User: How can a small helical binder cover an exposed patch of leucines and isoleucines that has charged side chains all around it? My target is a TerB family tellurite resistance protein from Olleya, possibly just one domain of it.

Target sequence: MSNSTNLQQQLYQNLGKLFYAIAMSDGVVENSEIEALKKAVHNLWNNSKDAVVMVDAFHWLNDDREYTSEQCFKSFTQFKKANQDLFSEEIKKKIKDTAIAIASSFAKTNKSELLLLAKLEIELNKD

Starting 70-residue minibinder: QEAREELMNLMRALISILKRSKNPGIADALKEVFKEEMGEEYGEYFDPEELEEFEEEFEREFFEVMEERQ

The predicted pose of the binder on its target:
Amino acid sequence: MSNSTNLQQQLYQNLGKLFYAIAMSDGVVENSEIEALKKAVHNLWNNSKDAVVMVDAFHWLNDDREYTSEQCFKSFTQFKKANQDLFSEEIKKKIKDTAIAIASSFAKTNKSELLLLAKLEIELNKD
Amino acid sequence: QEAREELMNLMRALISILKRSKNPGIADALKEVFKEEMGEEYGEYFDPEELEEFEEEFEREFFEVMEERQ
Repeated sequence: MSNSTNLQQQLYQNLGKLFYAIAMSDGVVENSEIEALKKAVHNLWNNSKDAVVMVDAFHWLNDDREYTSEQCFKSFTQFKKANQDLFSEEIKKKIKDTAIAIASSFAKTNKSELLLLAKLEIELNKD
Repeated sequence: QEAREELMNLMRALISILKRSKNPGIADALKEVFKEEMGEEYGEYFDPEELEEFEEEFEREFFEVMEERQ
């Protein structure tokens, strides 16, 4: 039980890193991206206690600003590779939907975010 | 060979993003991302005819998605 709970917390912390990497990809985290994450936690992740952990991790990284988008994305992919059992198809779908919601300002033609979304798609399809 | 698999994965990922997105302005940006990334990261691995074939395949899949969305 405690190990399973700890792994779930780690999953959501690493999702926070991922979503921060996406939002920070061009060097600026927009308020609309923060609100998109909060809406996704409510709508796709049901504001669960564990899902709030990802929002907390995002905010901590955004307040700290010590880590780059690339570092956070790499950290997430390393976690995913080490813990593939945690990434069900349902979880993968929620991750992809949340990532798109964060990058909802595609009308600005943000190449960095689109390329990172493509890299995320490729990573989640790896076994 | 590895470069071919990587480029095919990129193409499929961008098409998947197109299918999932509700933002009407994303389509042109996705085409641009594909063309730029293909030329910058994969241009040395393929001759011009091969690159044109990849672009044509991307355009076909892109068109099919746009027809389904109207």

Model: It has to bury nonpolar surface without stranding those charges. All structures and outcomes here are computed predictions, not measurements.

The binder's first helix lies against target Ile100, Leu117, Ala118, Glu121 and Ile122, and its second against Thr109, Lys111, Leu114 and Leu115. Below, residues numbered above 70 are always the target's, and the rest are the binder's. Each mutant is made from and compared with the template, the best design so far.

User: What happens with Ser16→Tyr, Ala29→Tyr and Val33→Tyr?

Model: Computed binding drops sharply. Ser16 hydrogen-bonds to Glu121, Ala29 rests on Thr109, and Val33 on Lys111 and Leu114. The mutant cannot be placed reliably, perhaps because aromatic rings crowd these spots.

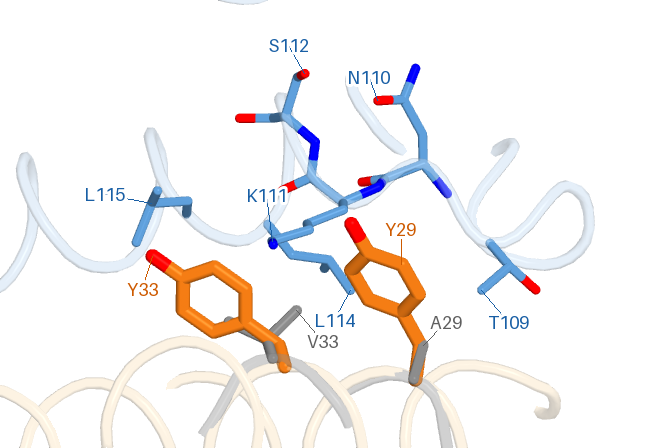
Ala29→Tyr and Val33→Tyr are overlaid on the template's pose near Thr109, Lys111 and Leu114, with old side chains gray, new ones orange and target residues blue. In every panel, a dashed line is a polar contact in that particular model; the text goes by what most predictions agree on, which may be fewer bonds.

User: And Leu10→Val, Arg20→Trp, Asn23→Ile and Ala29→Arg?

Model: This ranks far worse. Trp20 keeps touching Ile100 and hydrogen-bonds to Glu121, but arginine's salt bridges to Asp97 and Glu121 disappear. Val10 loses leucine's faint reach to the target. Ile23 finds Ile100 and Arg29 bonds to Thr109's backbone, apparently without compensating.

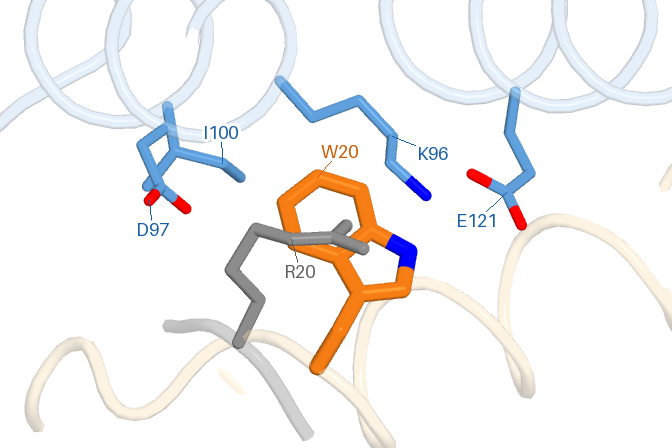
Arg20→Trp is shown with target Lys96, Asp97, Ile100 and Glu121.

User: What about Ala13→Val, Val33→Ile, Glu36→Arg and Glu40→Arg?

Model: It is a much poorer predicted binder. Arg36 puts a positive charge beside Lys111, where glutamate made a salt bridge, so repulsion may contribute. Val13 also loses alanine's contact with Ile122.

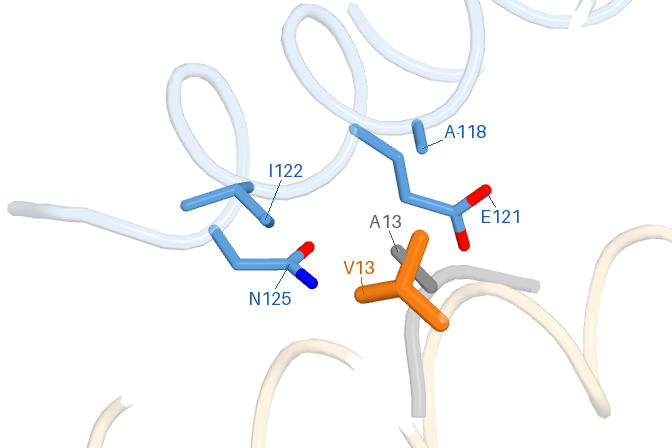
Ala13→Val appears beside target Ala118, Glu121 and Ile122.

User: Suppose we take Leu14→Ile, Leu30→Ala, Glu36→Ile and Glu37→Gly.

Model: Computed binding goes down. Residue 14 trades Ala118 for Leu114, while the second helix withdraws: Ala30 only grazes Leu114, Ile36 cannot pair with Lys111, and Gly37 leaves Leu115.

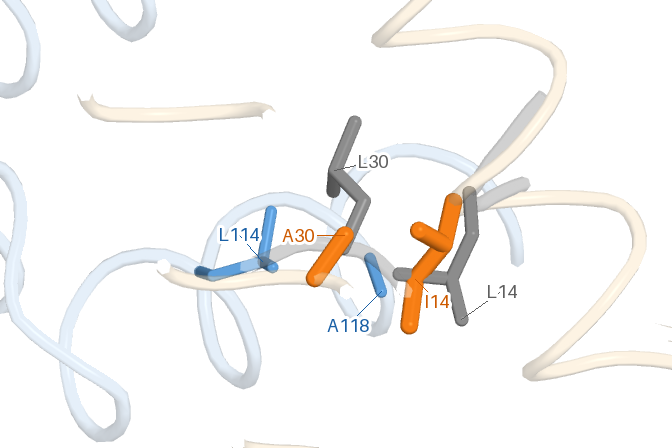
Leu14→Ile and Leu30→Ala are drawn with target Leu114 and Ala118.

User: How do Ala13→Ser, Ile17→Val and Arg20→Glu fare?

Model: They score far below the template. Ser13 retains alanine's partners but brings a hydroxyl into largely nonpolar surroundings, and Val17 loses Ala118. Glu20 replaces attraction to Glu121 with a like charge, a plausible penalty.

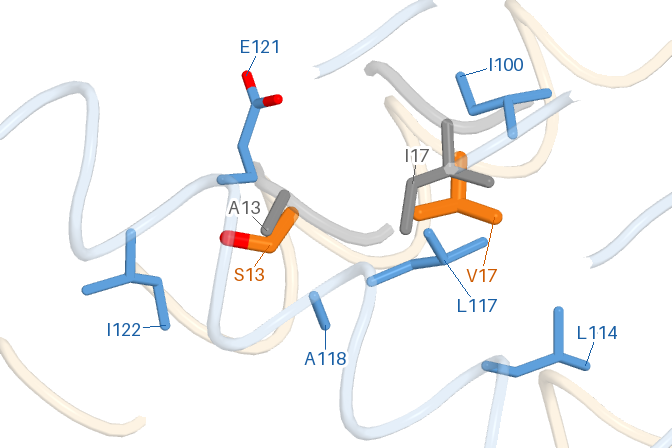
Ala13→Ser and Ile17→Val are shown near target Leu117, Ala118, Glu121 and Ile122.

User: And Asn9→Glu, Ile17→Val, Val33→Ser and Phe46→Ser?

Model: The set is predicted to impair binding severely. Glu9 still meets Ile122, but Val17 again loses Ala118, and small, polar Ser33 merely brushes Lys111 and Leu114. Phe46, in a loop away from the target, might matter to the binder's fold.

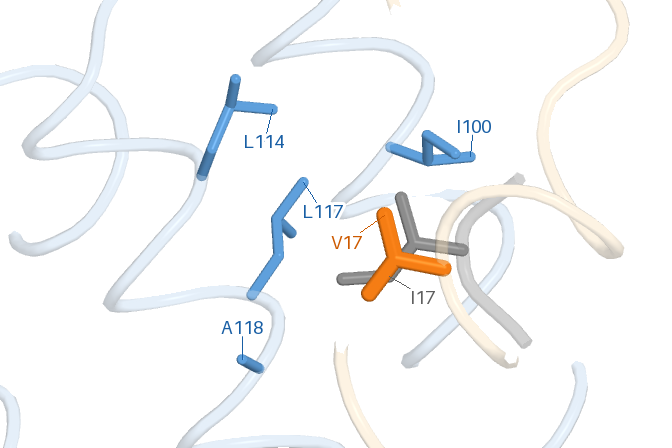
Ile17→Val is seen with target Ile100, Leu114, Leu117 and Ala118.

User: What of Leu10→Met, Ser16→Asp, Val33→Trp and Glu36→Leu?

Model: The mutant ranks worse. Met10 settles against Leu115 and Ala118, but Asp16 sets a negative charge by Glu121, serine's former hydrogen-bond partner. Trp33 makes only glancing contact despite its bulk, and Leu36 gives up the Lys111 salt bridge.

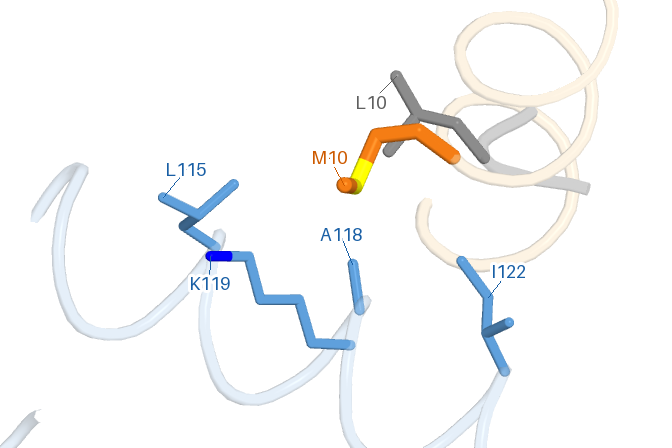
Leu10→Met is drawn among target Leu115, Ala118 and Ile122.

User: What about Ile17→Val, Ser21→Leu, Glu59→Ala and Phe62→Leu?

Model: Computed binding goes up, and this becomes the template. In the loop after the first helix, Leu21 lies against Ile100, which serine hardly reached, probably burying more nonpolar surface. Val17 here holds both Leu117 and Ala118, while residues 59 and 62 stay off the target. Glu32 gains a salt bridge to Lys111, though Val33 leaves Leu114 and Asn9 loosens from Ile122. No mutation can be credited alone.

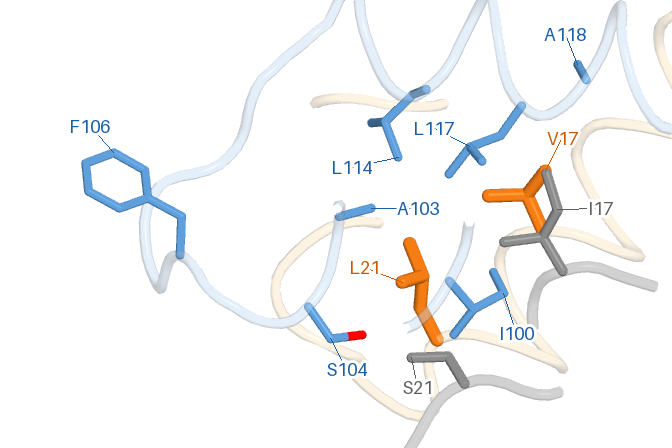
Ile17→Val and Ser21→Leu are shown with target Ile100, Ala103, Ser104, Leu117 and Ala118.

User: How about Asn9→Gln, Leu10→Met and Val33→Ile?

Model: It scores below the new template. Gln9 firms up on Ile122, Met10 on Leu115 and Ile122, and Ile33 adds Leu114. These added contacts do not explain the decline.

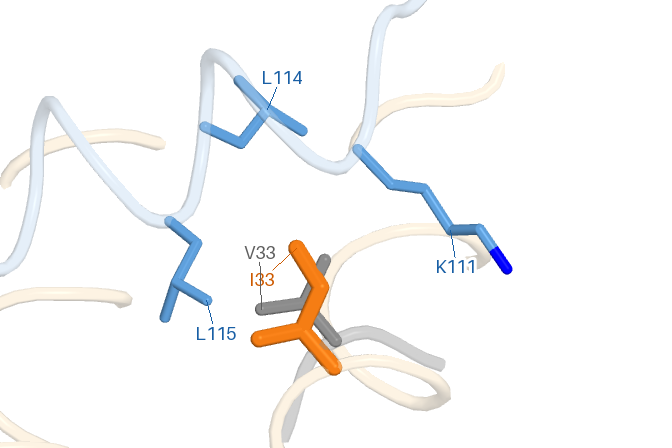
Val33→Ile appears with target Lys111, Leu114 and Leu115.

User: And Asn9→Asp, Ala13→Gln and Leu30→His?

Model: Computed binding falls steeply. No dependable pose emerges, but in the template Ala13 nestles among Ala118, Glu121 and Ile122, and Leu30 covers Leu114. Polar replacements, a much longer one at position 13, may fit these places badly.

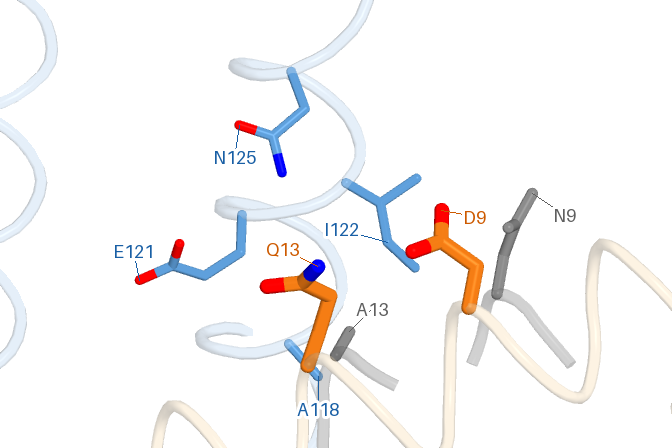
Ala13→Gln and Asn9→Asp are overlaid on the template's pose near target Ala118, Glu121 and Ile122.

User: What do Leu14→Lys, Ile26→Thr and Glu32→Asp do?

Model: They rank far worse. Leu14 touched Ala118, and lysine extends to Leu114 and Leu115 too, probably at the cost of carrying a charge into a greasy patch. Thr26 loses light contact with Thr109 and Leu114, and the shorter Asp32 misses Lys111.

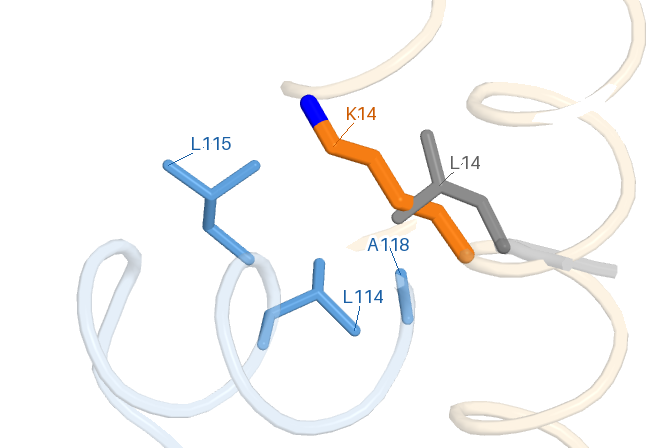
Leu14→Lys is drawn against target Leu114, Leu115 and Ala118.

User: What about Leu10→Phe, Arg20→Ser and Asn23→Met?

Model: This is a better predicted binder and takes over as the template. Phe10 covers Leu115, Ala118 and Ile122, which leucine only skimmed. Ser20 keeps Ile100 and sheds the like charge near Lys96, along with the Glu121 salt bridge, so that bridge appears dispensable here. Met23 reaches Lys108 and Thr109, where asparagine had no lasting contact. Nearby, Leu21 gains Ser104 and Pro24's backbone hydrogen-bonds to Thr109. Broader packing may explain the gain, though each mutation's share is unknown.

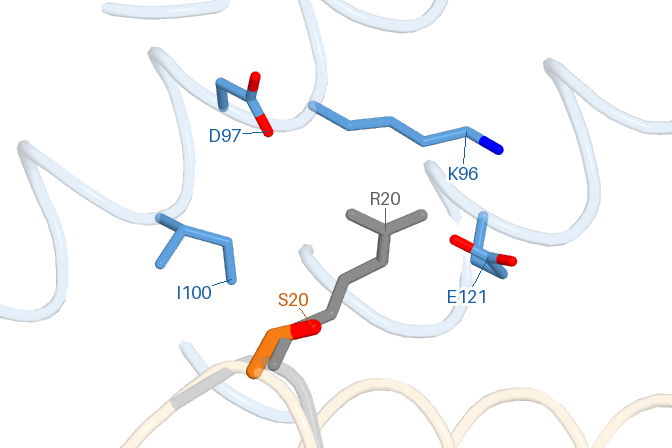
Arg20→Ser is shown beside target Lys96, Asp97, Ile100 and Glu121.

User: And Phe46→Ser, Phe63→Asp and Glu64→Pro?

Model: Computed binding goes down a long way. None of these positions holds the target, yet Met23 loses Lys108 and Thr109. Removing aromatics and putting proline in the third helix could disturb the supporting fold.

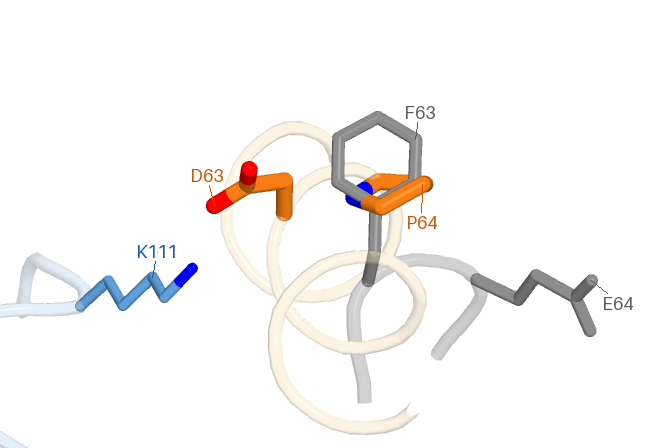
Phe63→Asp and Glu64→Pro are shown with the old binder overlaid on the new pose, along with target Lys111.

User: How do Glu50→Ala, Phe63→Asp and Met66→Phe compare?

Model: They score well below the template. All sit in the third helix, off the interface, but Pro24's hydrogen bond to Thr109 disappears and Glu32 loosens against Lys111. The effect is presumably indirect.

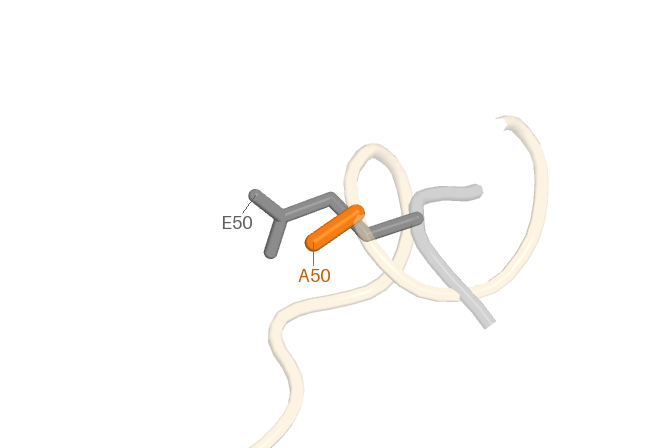
Glu50→Ala is shown with the old binder overlaid on the new pose and no target residue near enough to draw.

User: What about Leu7→Ala, Lys31→Arg, Glu32→Gly and Glu40→Asp?

Model: The result is a far poorer predicted binder. Only Glu32 engaged the target, and glycine removes its Lys111 salt bridge while possibly weakening the helix. Met23 and Pro24 lose their contacts too.

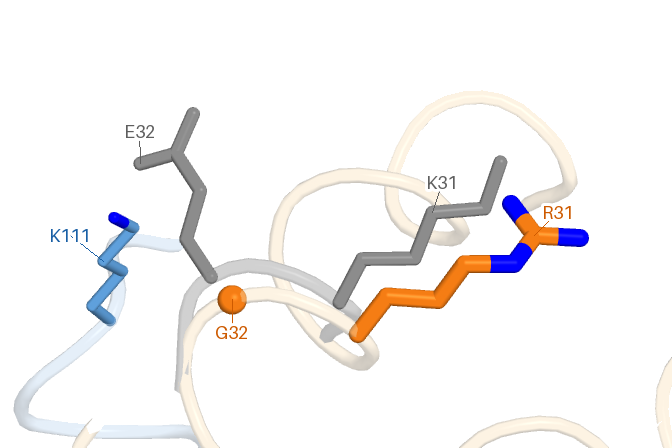
Glu32→Gly and Lys31→Arg are drawn with target Lys111.

User: And Ala3→Gly, Glu64→Pro and Met66→Phe?

Model: They are predicted to impair binding greatly. None of the original residues grips the target, and the mutant's placement is uncertain. Glycine and proline both tend to destabilize helices, which may be the cause.

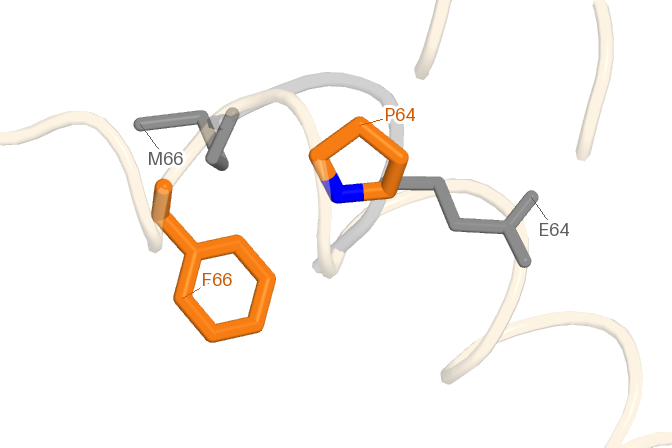
Met66→Phe and Glu64→Pro are overlaid on the template's pose, with no target residue near enough to draw.

User: What happens with Glu32→Gly, Phe34→Met and Met66→Phe?

Model: This ranks much worse. Gly32 again forfeits the Lys111 salt bridge. Residues 34 and 66 stay off the target, yet Val17 leaves Ala118, Leu21 leaves Ser104 and Met23 leaves Lys108, suggesting a wider loosening.

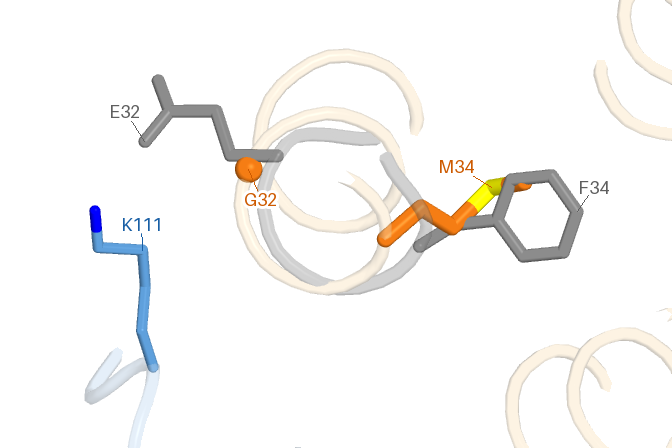
Glu32→Gly and Phe34→Met appear with target Lys111.

User: And Asn9→Glu, Val33→Ser, Phe46→Ser and Arg69→Leu?

Model: Computed binding declines sharply. Glu9 touches Ile122 more firmly, but Ser33 abandons valine's contacts with Lys111 and Leu115. The pose shifts, and Leu21 moves from Ser104 toward Leu117. The first three mutations also shared an earlier low-ranking mutant, so their effects remain entangled.

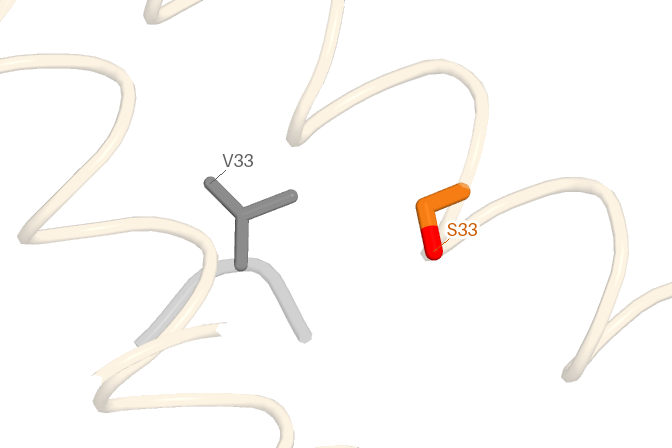
Val33→Ser is shown with the old binder overlaid on the new pose and no target residue near enough to draw.

User: What about Leu21→Gln, Met23→Tyr, Gly25→Asp and Leu30→Met?

Model: The mutant scores far below the template. Its pose is too uncertain to read. In the template, Leu21 spans Ile100, Ala103 and Ser104, Met23 lies along Lys108 and Thr109, and Leu30 meets Leu114. Added polarity and bulk in the loop may spoil that fit.

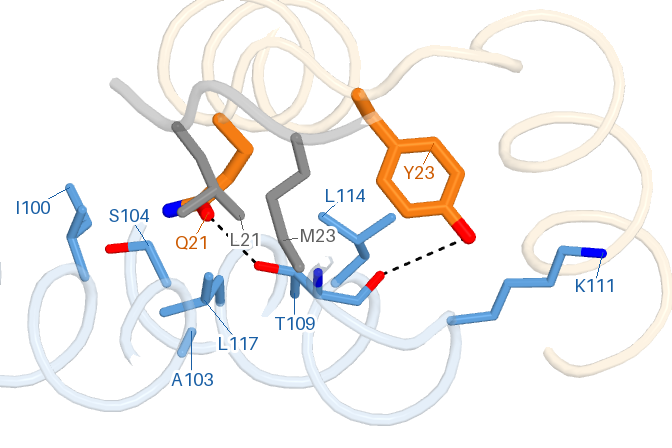
Leu21→Gln and Met23→Tyr are overlaid on the template's pose near target Ile100, Ala103, Ser104 and Thr109.

User: Which design comes out best overall?

Model: The one carrying Leu10→Phe, Ile17→Val, Arg20→Ser, Ser21→Leu, Asn23→Met, Glu59→Ala and Phe62→Leu. It ranks far above the start, with a confidently predicted interface.

Its sequence is: QEAREELMNFMRALISVLKSLKMPGIADALKEVFKEEMGEEYGEYFDPEELEEFEEEFARELFEVMEERQ

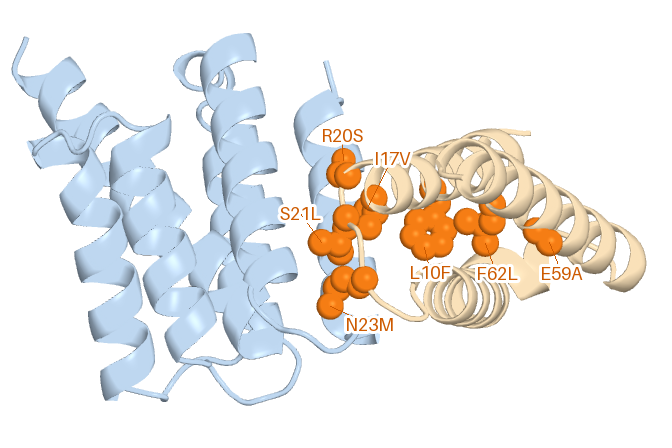
The final complex shows the target in pale blue and the binder in pale orange, with side chains that differ from the start as orange spheres.

User: So what does this target want from a binder?

Model: The predictions favor broad nonpolar coverage, though the mutations came in groups, so each preference is an inference. On the first helix, that means aromatic Phe10 over Leu115, Ala118 and Ile122, tiny Ala13 beside it, and aliphatic Leu14 and Val17 around Leu117 and Ala118. Small, neutral serines at 16 and 20 suit Glu121 and Ile100.

In the loop, they favor hydrophobic reach, with Leu21 across Ile100, Ala103 and Ser104, and Met23 along Lys108 and Thr109, while Pro24's backbone bonds to Thr109. On the second helix, Ile26 and Leu30 cover Leu114, compact Val33 and the side chain of Glu37 meet Leu115, and glutamates at 32 and 36 pair with Lys111.

They disfavor acids near Glu121, a positive charge facing Lys111, polar groups at 13, 14 or 30, and either serine or bulky rings at 33. Away from the interface, they favor keeping Phe46 and Phe63 and avoiding new glycines or prolines in the helices.